This site poses a chemical problem: its helices and strands mix greasy side chains with polar and charged ones, so a binder must bury hydrophobic surface without stranding a charge. The target is a Bacillales protein containing a microcin J25-processing McjB C-terminal domain, and the binder is a nanobody. All structures and binding outcomes here are computed, not measured.

Target: MKKERHSTDREYFTTIHAFVRMMLLNNEFEEAYENIAIHLFPLYASAGQRRAGNIDTYELEQYGKHLYALDEDDHLITSCVSIALTIQSVLFSSGCNADLLIGVKKIDDKLFSHAWVQLENGVSIDPNNKNKDLKVLQTYNMTDYAERWVLSLV

Starting nanobody: QVQLVESGGGVVQPGRSLRLSCAASGSTSSILEMGWYRQAPGKQRELVASIARFDGDTNYADSVKGRFTISRDNSKNTMYLQMNSLKPEDTAVYYCYAEALSFSSRDLGKILTYWGQGTQVTVSS

Folding the sequences together gives this model.
Amino acid sequence: MKKERHSTDREYFTTIHAFVRMMLLNNEFEEAYENIAIHLFPLYASAGQRRAGNIDTYELEQYGKHLYALDEDDHLITSCVSIALTIQSVLFSSGCNADLLIGVKKIDDKLFSHAWVQLENGVSIDPNNKNKDLKVLQTYNMTDYAERWVLSLV
Amino acid sequence: QVQLVESGGGVVQPGRSLRLSCAASGSTSSILEMGWYRQAPGKQRELVASIARFDGDTNYADSVKGRFTISRDNSKNTMYLQMNSLKPEDTAVYYCYAEALSFSSRDLGKILTYWGQGTQVTVSS
Repeated sequence: MKKERHSTDREYFTTIHAFVRMMLLNNEFEEAYENIAIHLFPLYASAGQRRAGNIDTYELEQYGKHLYALDEDDHLITSCVSIALTIQSVLFSSGCNADLLIGVKKIDDKLFSHAWVQLENGVSIDPNNKNKDLKVLQTYNMTDYAERWVLSLV
Repeated sequence: QVQLVESGGGVVQPGRSLRLSCAASGSTSSILEMGWYRQAPGKQRELVASIARFDGDTNYADSVKGRFTISRDNSKNTMYLQMNSLKPEDTAVYYCYAEALSFSSRDLGKILTYWGQGTQVTVSS
């Protein structure tokens, strides 16, 4: 018996993006990330864990492409990090654990950086398709904040 | 985001050695490259040496090749510049720098350059 792929409503995706942007604008990244993880943990816990194979990654990539298009000339927040974090947040709130990856490479003696999402099965979600041949410098996972979330309930 | 503190400068006679240190703090895991610039009075700041984090490649100015050695101790987040066979023309303020990914909300994901305060090296008899 084959499970139906989990689908994300576009309006929900947009709502999570607004939440992510609010946190990034008002906090340094590490604090924003912790706050987002703690806020989403109740949804993760109640949703039941979802395997990577049950996720409609094409849908998420199309939503991310739309966000990139909206941000093309108005770079108030670096689009790759905010979009990747939004995708990770949507996945986490739906019960799917994924990594946010930040990587770098050198092109013609200039450093290039990029952010994207990787599912537990190794599949990457990168609407901008710029993650090839990057060396991963940072990995962020929201389940690392499980203890912090439990402590916040008191 | 990244703070750099130099030490080890001073006054030495020609032919002697000094070891400069640059201690990094803050978001040090975001550092991609570190190195040293120097600026002599009336001159522009010039690259002395650099070391890449991800592959360890080093680069040196021609004027210091064979005399200076850059190295890194990742366990202490500290970079060193061993300066041997010092000459009066090495007299300058030495600045530590780092290129790192920014995690500030304004520059999130951009590569920025951070500078130390500088440490004076004077080579005179």

Numbering runs sequentially along each chain, without antibody conventions. Each variant is compared with the template, the best design so far. The first template is the starting nanobody, which the model cannot place reliably.

## L108P and I111L

The short version for these CDR3 substitutions: likely worse binding. Neither design has a dependable pose, so contacts cannot explain the decline. The template stays.

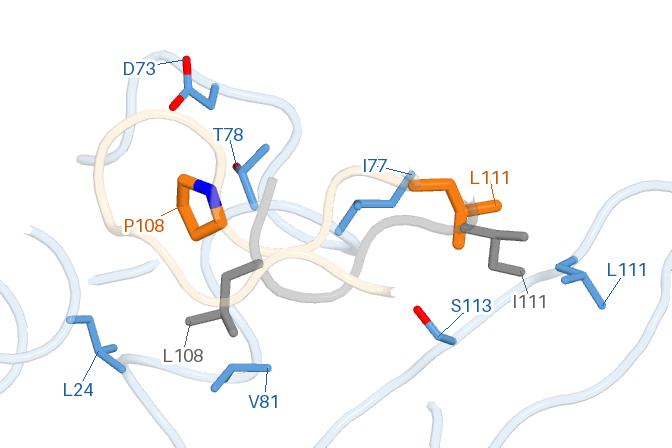
L108P and I111L with target residues including Leu24, Val81 and Leu111, showing old side chains in gray, new in orange and the target in blue. Throughout, dashed lines are the polar contacts of just the one model drawn; some don't hold up in repeat predictions, and the text doesn't count them.

## S105N and G109A

For this CDR3 variant, we'd expect weaker binding than the template's. Both side chains grow, but with the placement still uncertain, the cause is unknown. Neither is kept.

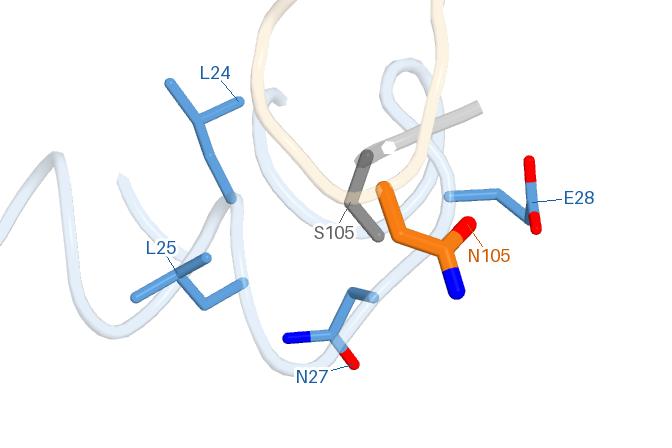
S105N with target Leu24, Leu25, Asn27 and Glu28.

## L32I and F103H

This CDR1 and CDR3 pair is worth a look, because it greatly improves predicted binding. A defined pose emerges, with binder Ile32 against the target's hydrophobic strand residues Val104, Leu111 and Leu137. Binder His103 rests on target Phe29, hydrogen-bonds with it backbone to backbone, and also bonds to target Gln138. Either substitution could be responsible, and both enter the template.

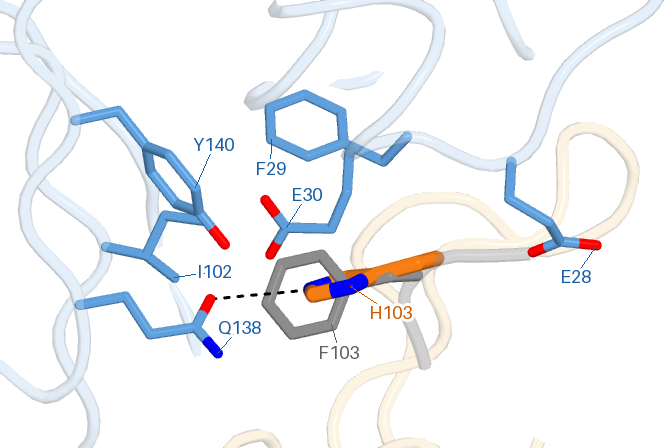
F103H with target Phe29, Ile102, Gln138 and Tyr140.

## S105Q and I111N

Predicted affinity after these CDR3 substitutions falls sharply, and the pose becomes unreliable. In the template, Ser105 makes a backbone hydrogen bond with target His75, while Ile111 lies against target Leu111, Phe112 and Ser113. Polar asparagine probably suits that patch poorly, though the longer glutamine may contribute. Both are dropped.

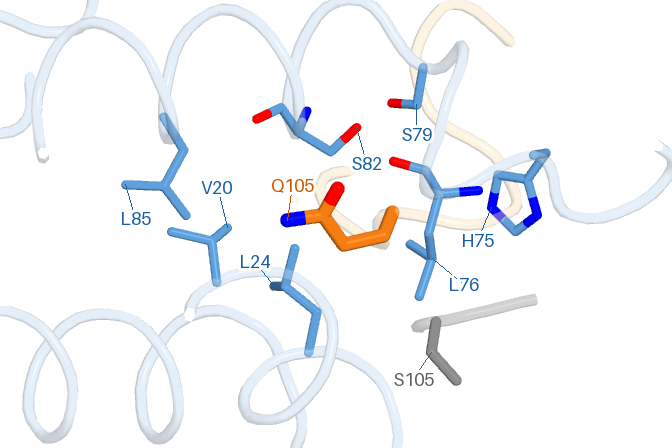
S105Q laid onto the earlier pose, with target Leu24, His75 and Leu76.

## S104H and L108V

Our model suggests that this CDR3 pair severely hinders recognition. The nanobody can no longer be placed with confidence. Its Ser104 only grazes target Glu28, whereas its Leu108 nestles among target Leu24, Phe29, Leu76 and Val81. Valine may be too short there, or histidine too bulky at 104. The template stands.

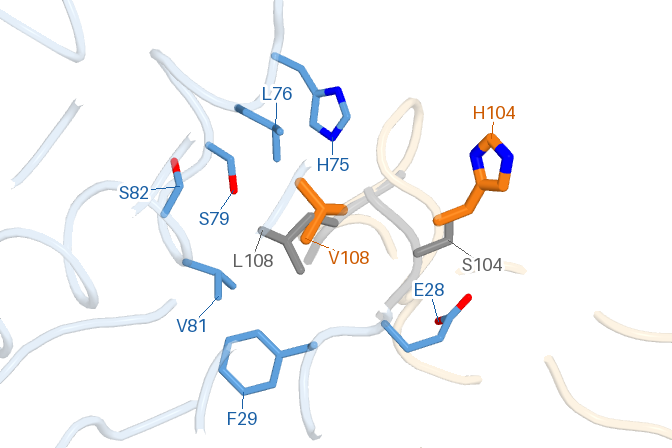
L108V and S104H laid onto the earlier pose, with target Glu28, Phe29, Leu76 and Val81.

## S30Y and I111M

The thing to know about this pair is that it greatly weakens the predicted interaction. Again no settled pose remains. CDR1 Ser30 skims target Leu137 and Gln138, perhaps leaving little room for tyrosine, and flexible methionine may fit the target strand less well than binder Ile111. Neither is retained.

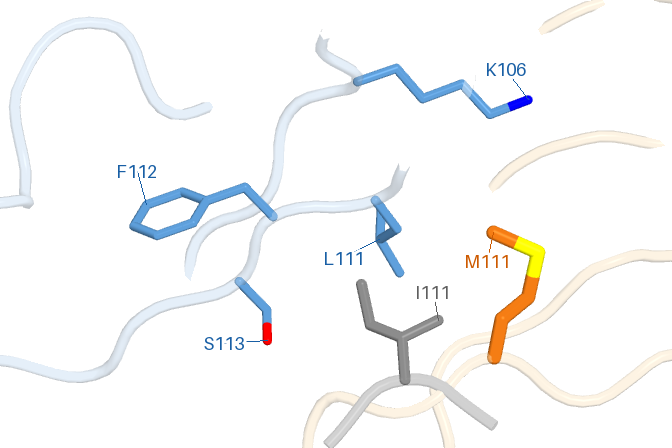
I111M with target Lys106, Leu111, Phe112 and Ser113.

## H103L and L108Y

The short version for these CDR3 substitutions: likely much worse binding. Binder Leu103 keeps contact with target Phe29 but loses histidine's hydrogen bonds. Binder Tyr108 bonds to target Ser79 yet gives up Phe29 and Leu76, and binder Ile111 leaves target Phe112 and Ser113. The new bond apparently cannot repay these losses, and the template stays.

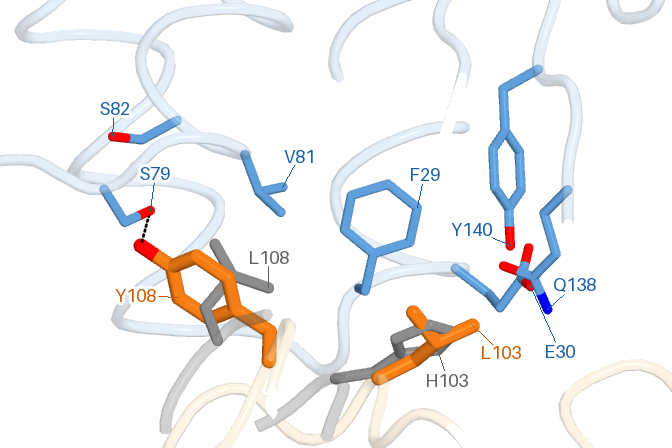
L108Y and H103L with target Phe29, Ser79, Val81 and Gln138.

## S105Y and I111V

Here we'd expect weaker binding than the template's. In CDR3, Tyr105 trades a backbone bond with target His75 for packing against target Leu25 and Leu76. The smaller Val111 touches target Leu111 but no longer Phe112 or Ser113, which may outweigh the added packing. Both are discarded.

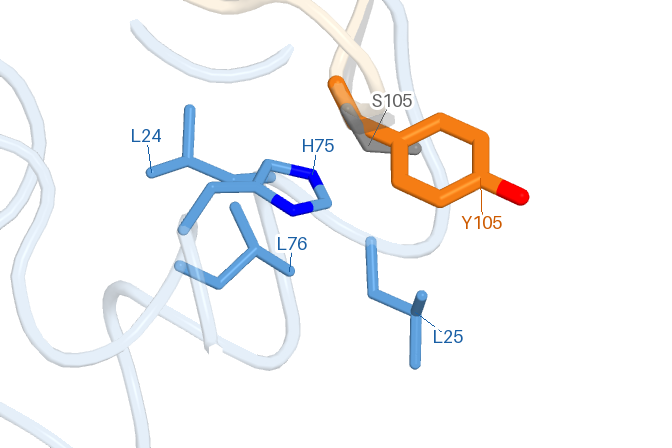
S105Y with target Leu24, Leu25, His75 and Leu76.

## E33R and A52V

This pair deserves attention because it improves predicted binding. CDR1 Glu33 pairs with target Lys106, while its replacement, arginine, forms a salt bridge and a backbone hydrogen bond with target Asp109 and leans on target Leu111. Binder Asp57 takes over Lys106, which CDR2 Val52 merely brushes. Giving both target charges a partner plausibly helps, and both substitutions are carried forward.

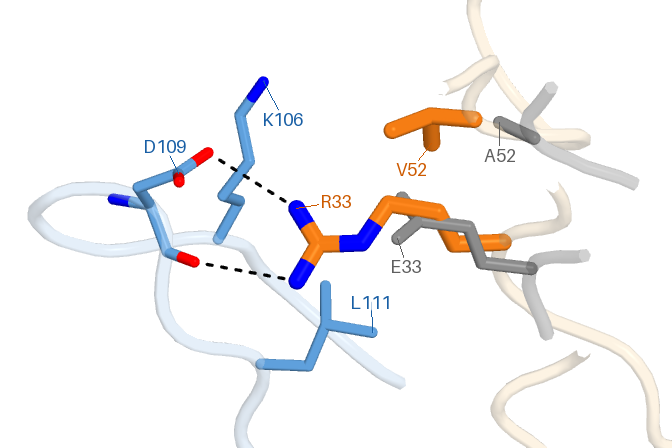
E33R and A52V with target Lys106, Asp109 and Leu111.

## E99Q and R106Y

Modelled affinity decreases with these CDR3 substitutions. Binder Gln99 lies against target Leu111 just as glutamate does. Binder Tyr106 loses arginine's backbone bond with target His75 and finds no lasting partner, while binder Ile32 leaves target Leu137. These losses seem to outweigh new contacts elsewhere, so the template is unchanged.

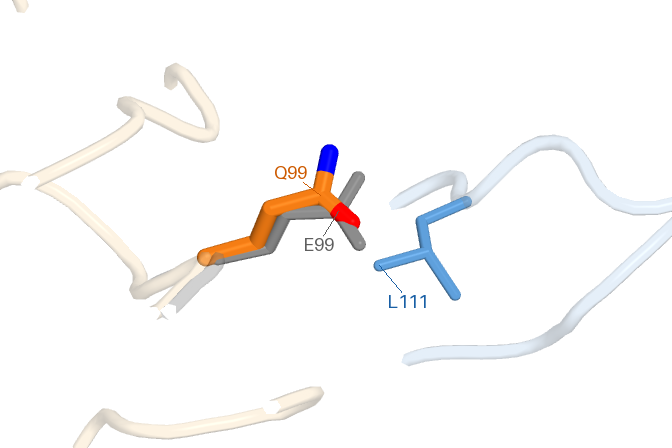
E99Q with target Leu111.

## F54Y and H103F

Our model suggests that this pair enhances recognition. CDR2 Tyr54 keeps phenylalanine's contacts with target Val104 and Lys135 and adds Leu137. Restoring binder Phe103 exchanges histidine's hydrogen bonds for packing against target Phe29, Ile102 and Gln138, so those bonds appear dispensable here. Binder Ser105 and Leu108 also gain contact with target Leu76. Both substitutions join the template.

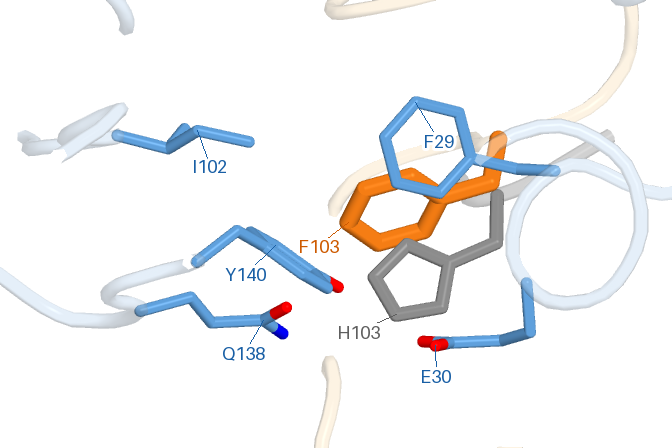
H103F with target Phe29, Ile102, Gln138 and Tyr140.

## N59D and D107I

The main point about this pair is that it greatly weakens the predicted interaction. CDR2 Asn59 sits at the edge of target Asp109, so aspartate brings like charges together, a plausible penalty. CDR3 position 107 only grazes target His75 with either side chain, giving isoleucine little to bury. Neither is kept.

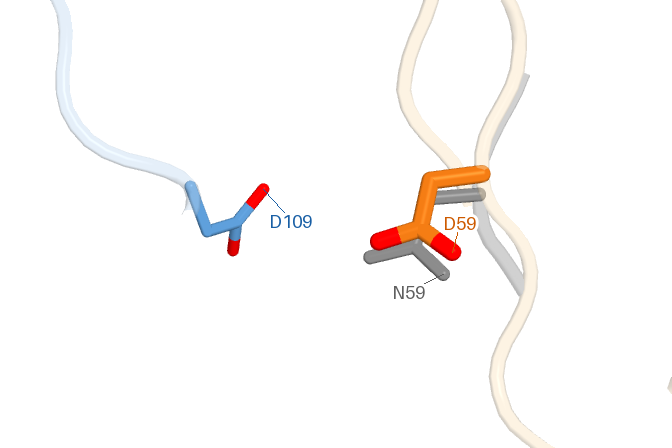
N59D with target Asp109.

## S105F and I111K

The short version for these CDR3 substitutions: likely much worse binding. Binder Phe105 spreads from serine's spot beside target Leu76 onto a wider surface including Leu24, Leu25 and Ile77, and the pose shifts. Charged binder Lys111 loses isoleucine's strand contacts, and binder Ile32 leaves target Val104 and Leu111. Extra helix contact seemingly cannot replace that packing. The template stays.

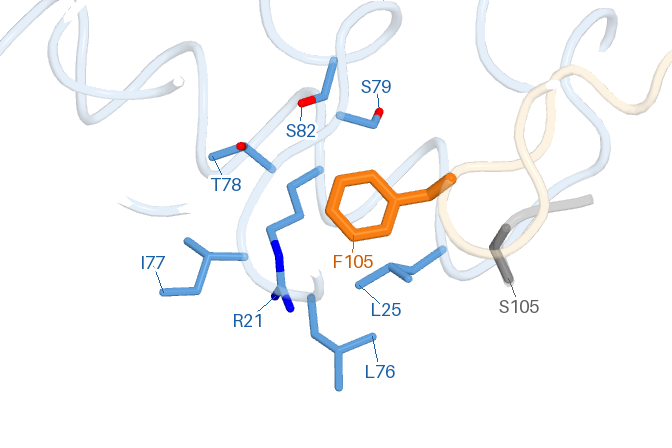
S105F with target Arg21, Leu25, Leu76 and Ile77.

## Y54R and D107M

For this variant, we'd expect far weaker binding than the template's. Binder Arg54 bonds to the backbone of target Val136 but abandons tyrosine's packing on Val104, Lys135 and Leu137, probably a poor trade. Binder Met107, like aspartate, hardly reaches target His75. Both are dropped.

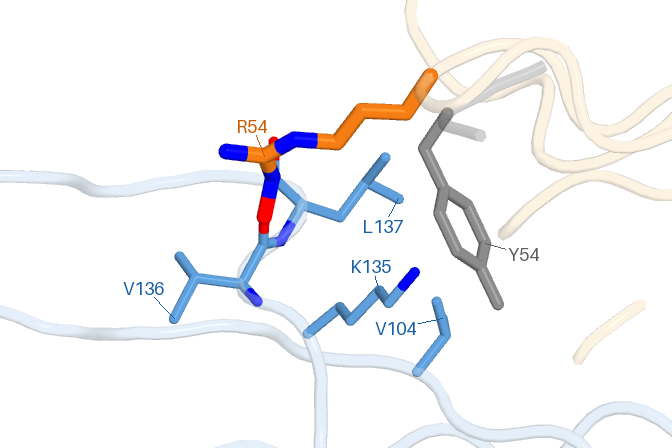
Y54R with target Val104, Lys135, Val136 and Leu137.

## Y54F and L108P

This pair is instructive because it badly impairs predicted binding. Binder Phe54 loses target Leu137. Binder Pro108 retains only target Val81, giving up leucine's packing on Phe29, Leu76 and Ser82 and its backbone bonds with His75 and Ser79. Proline lacks an amide hydrogen and constrains the loop, which may explain much of the loss. The template stands.

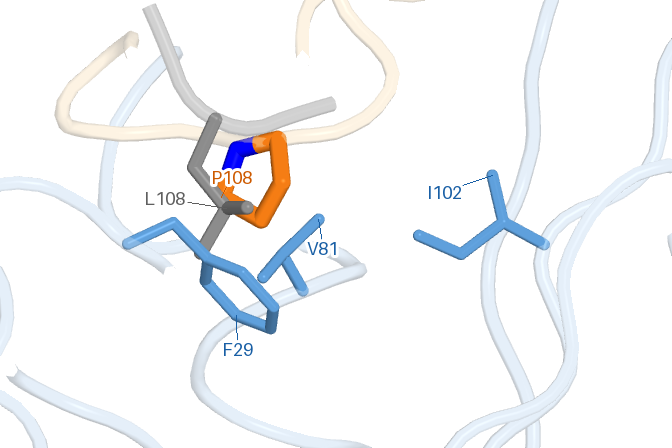
L108P, with the old binder laid onto the new pose, beside target Phe29, Val81 and Ile102.

## R33P and F103L

Predicted affinity drops steeply with this pair. Binder Pro33 still touches target Leu111 and removes a like charge near Lys106, but loses the bond to Asp109's backbone. Binder Asp57's salt bridge also disappears. Binder Leu103 keeps target Phe29 but misses Ile102 and Gln138, suggesting that a ring fills this space better. Neither is retained.

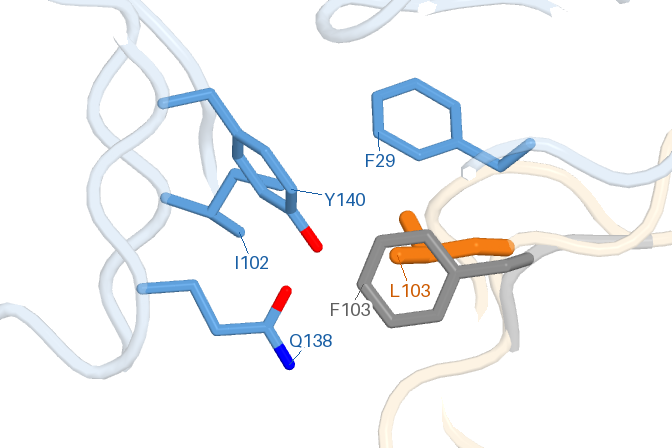
F103L with target Phe29, Ile102, Gln138 and Tyr140.

## What the target wants

The best design is the F54Y and H103F variant, which differs from the start by L32I, E33R, A52V and F54Y. It has a confidently modelled interface and far better predicted binding than the start.

Final nanobody: QVQLVESGGGVVQPGRSLRLSCAASGSTSSIIRMGWYRQAPGKQRELVASIVRYDGDTNYADSVKGRFTISRDNSKNTMYLQMNSLKPEDTAVYYCYAEALSFSSRDLGKILTYWGQGTQVTVSS

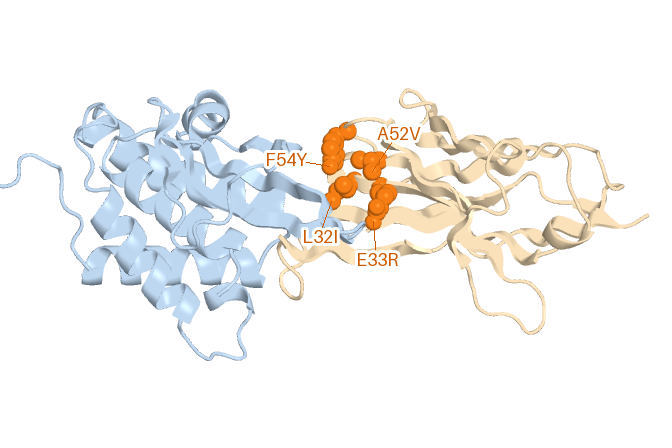
The final complex, with the target pale blue, the binder pale orange and side chains that differ from the start as orange spheres.

The predictions favor hydrophobic coverage of both strands and helices. On the strands, that means binder Ile32 and Tyr54 around target Val104 and Leu137, and binder Ile111 along target Leu111 to Ser113. Toward the helices, they favor an aromatic ring at binder 103 against target Phe29, and binder Leu108 among target Phe29, Leu76 and Val81. At the polar edge, they favor binder Arg33 bonding to target Asp109's backbone and binder Asp57 pairing with target Lys106.

They disfavor variants that replace binder Leu108 or Ile111, enlarge Ser105, put proline at 33, arginine at 54 or leucine at 103, or bring an acid beside target Asp109. Because every variant pairs substitutions, these single-position preferences remain inferences.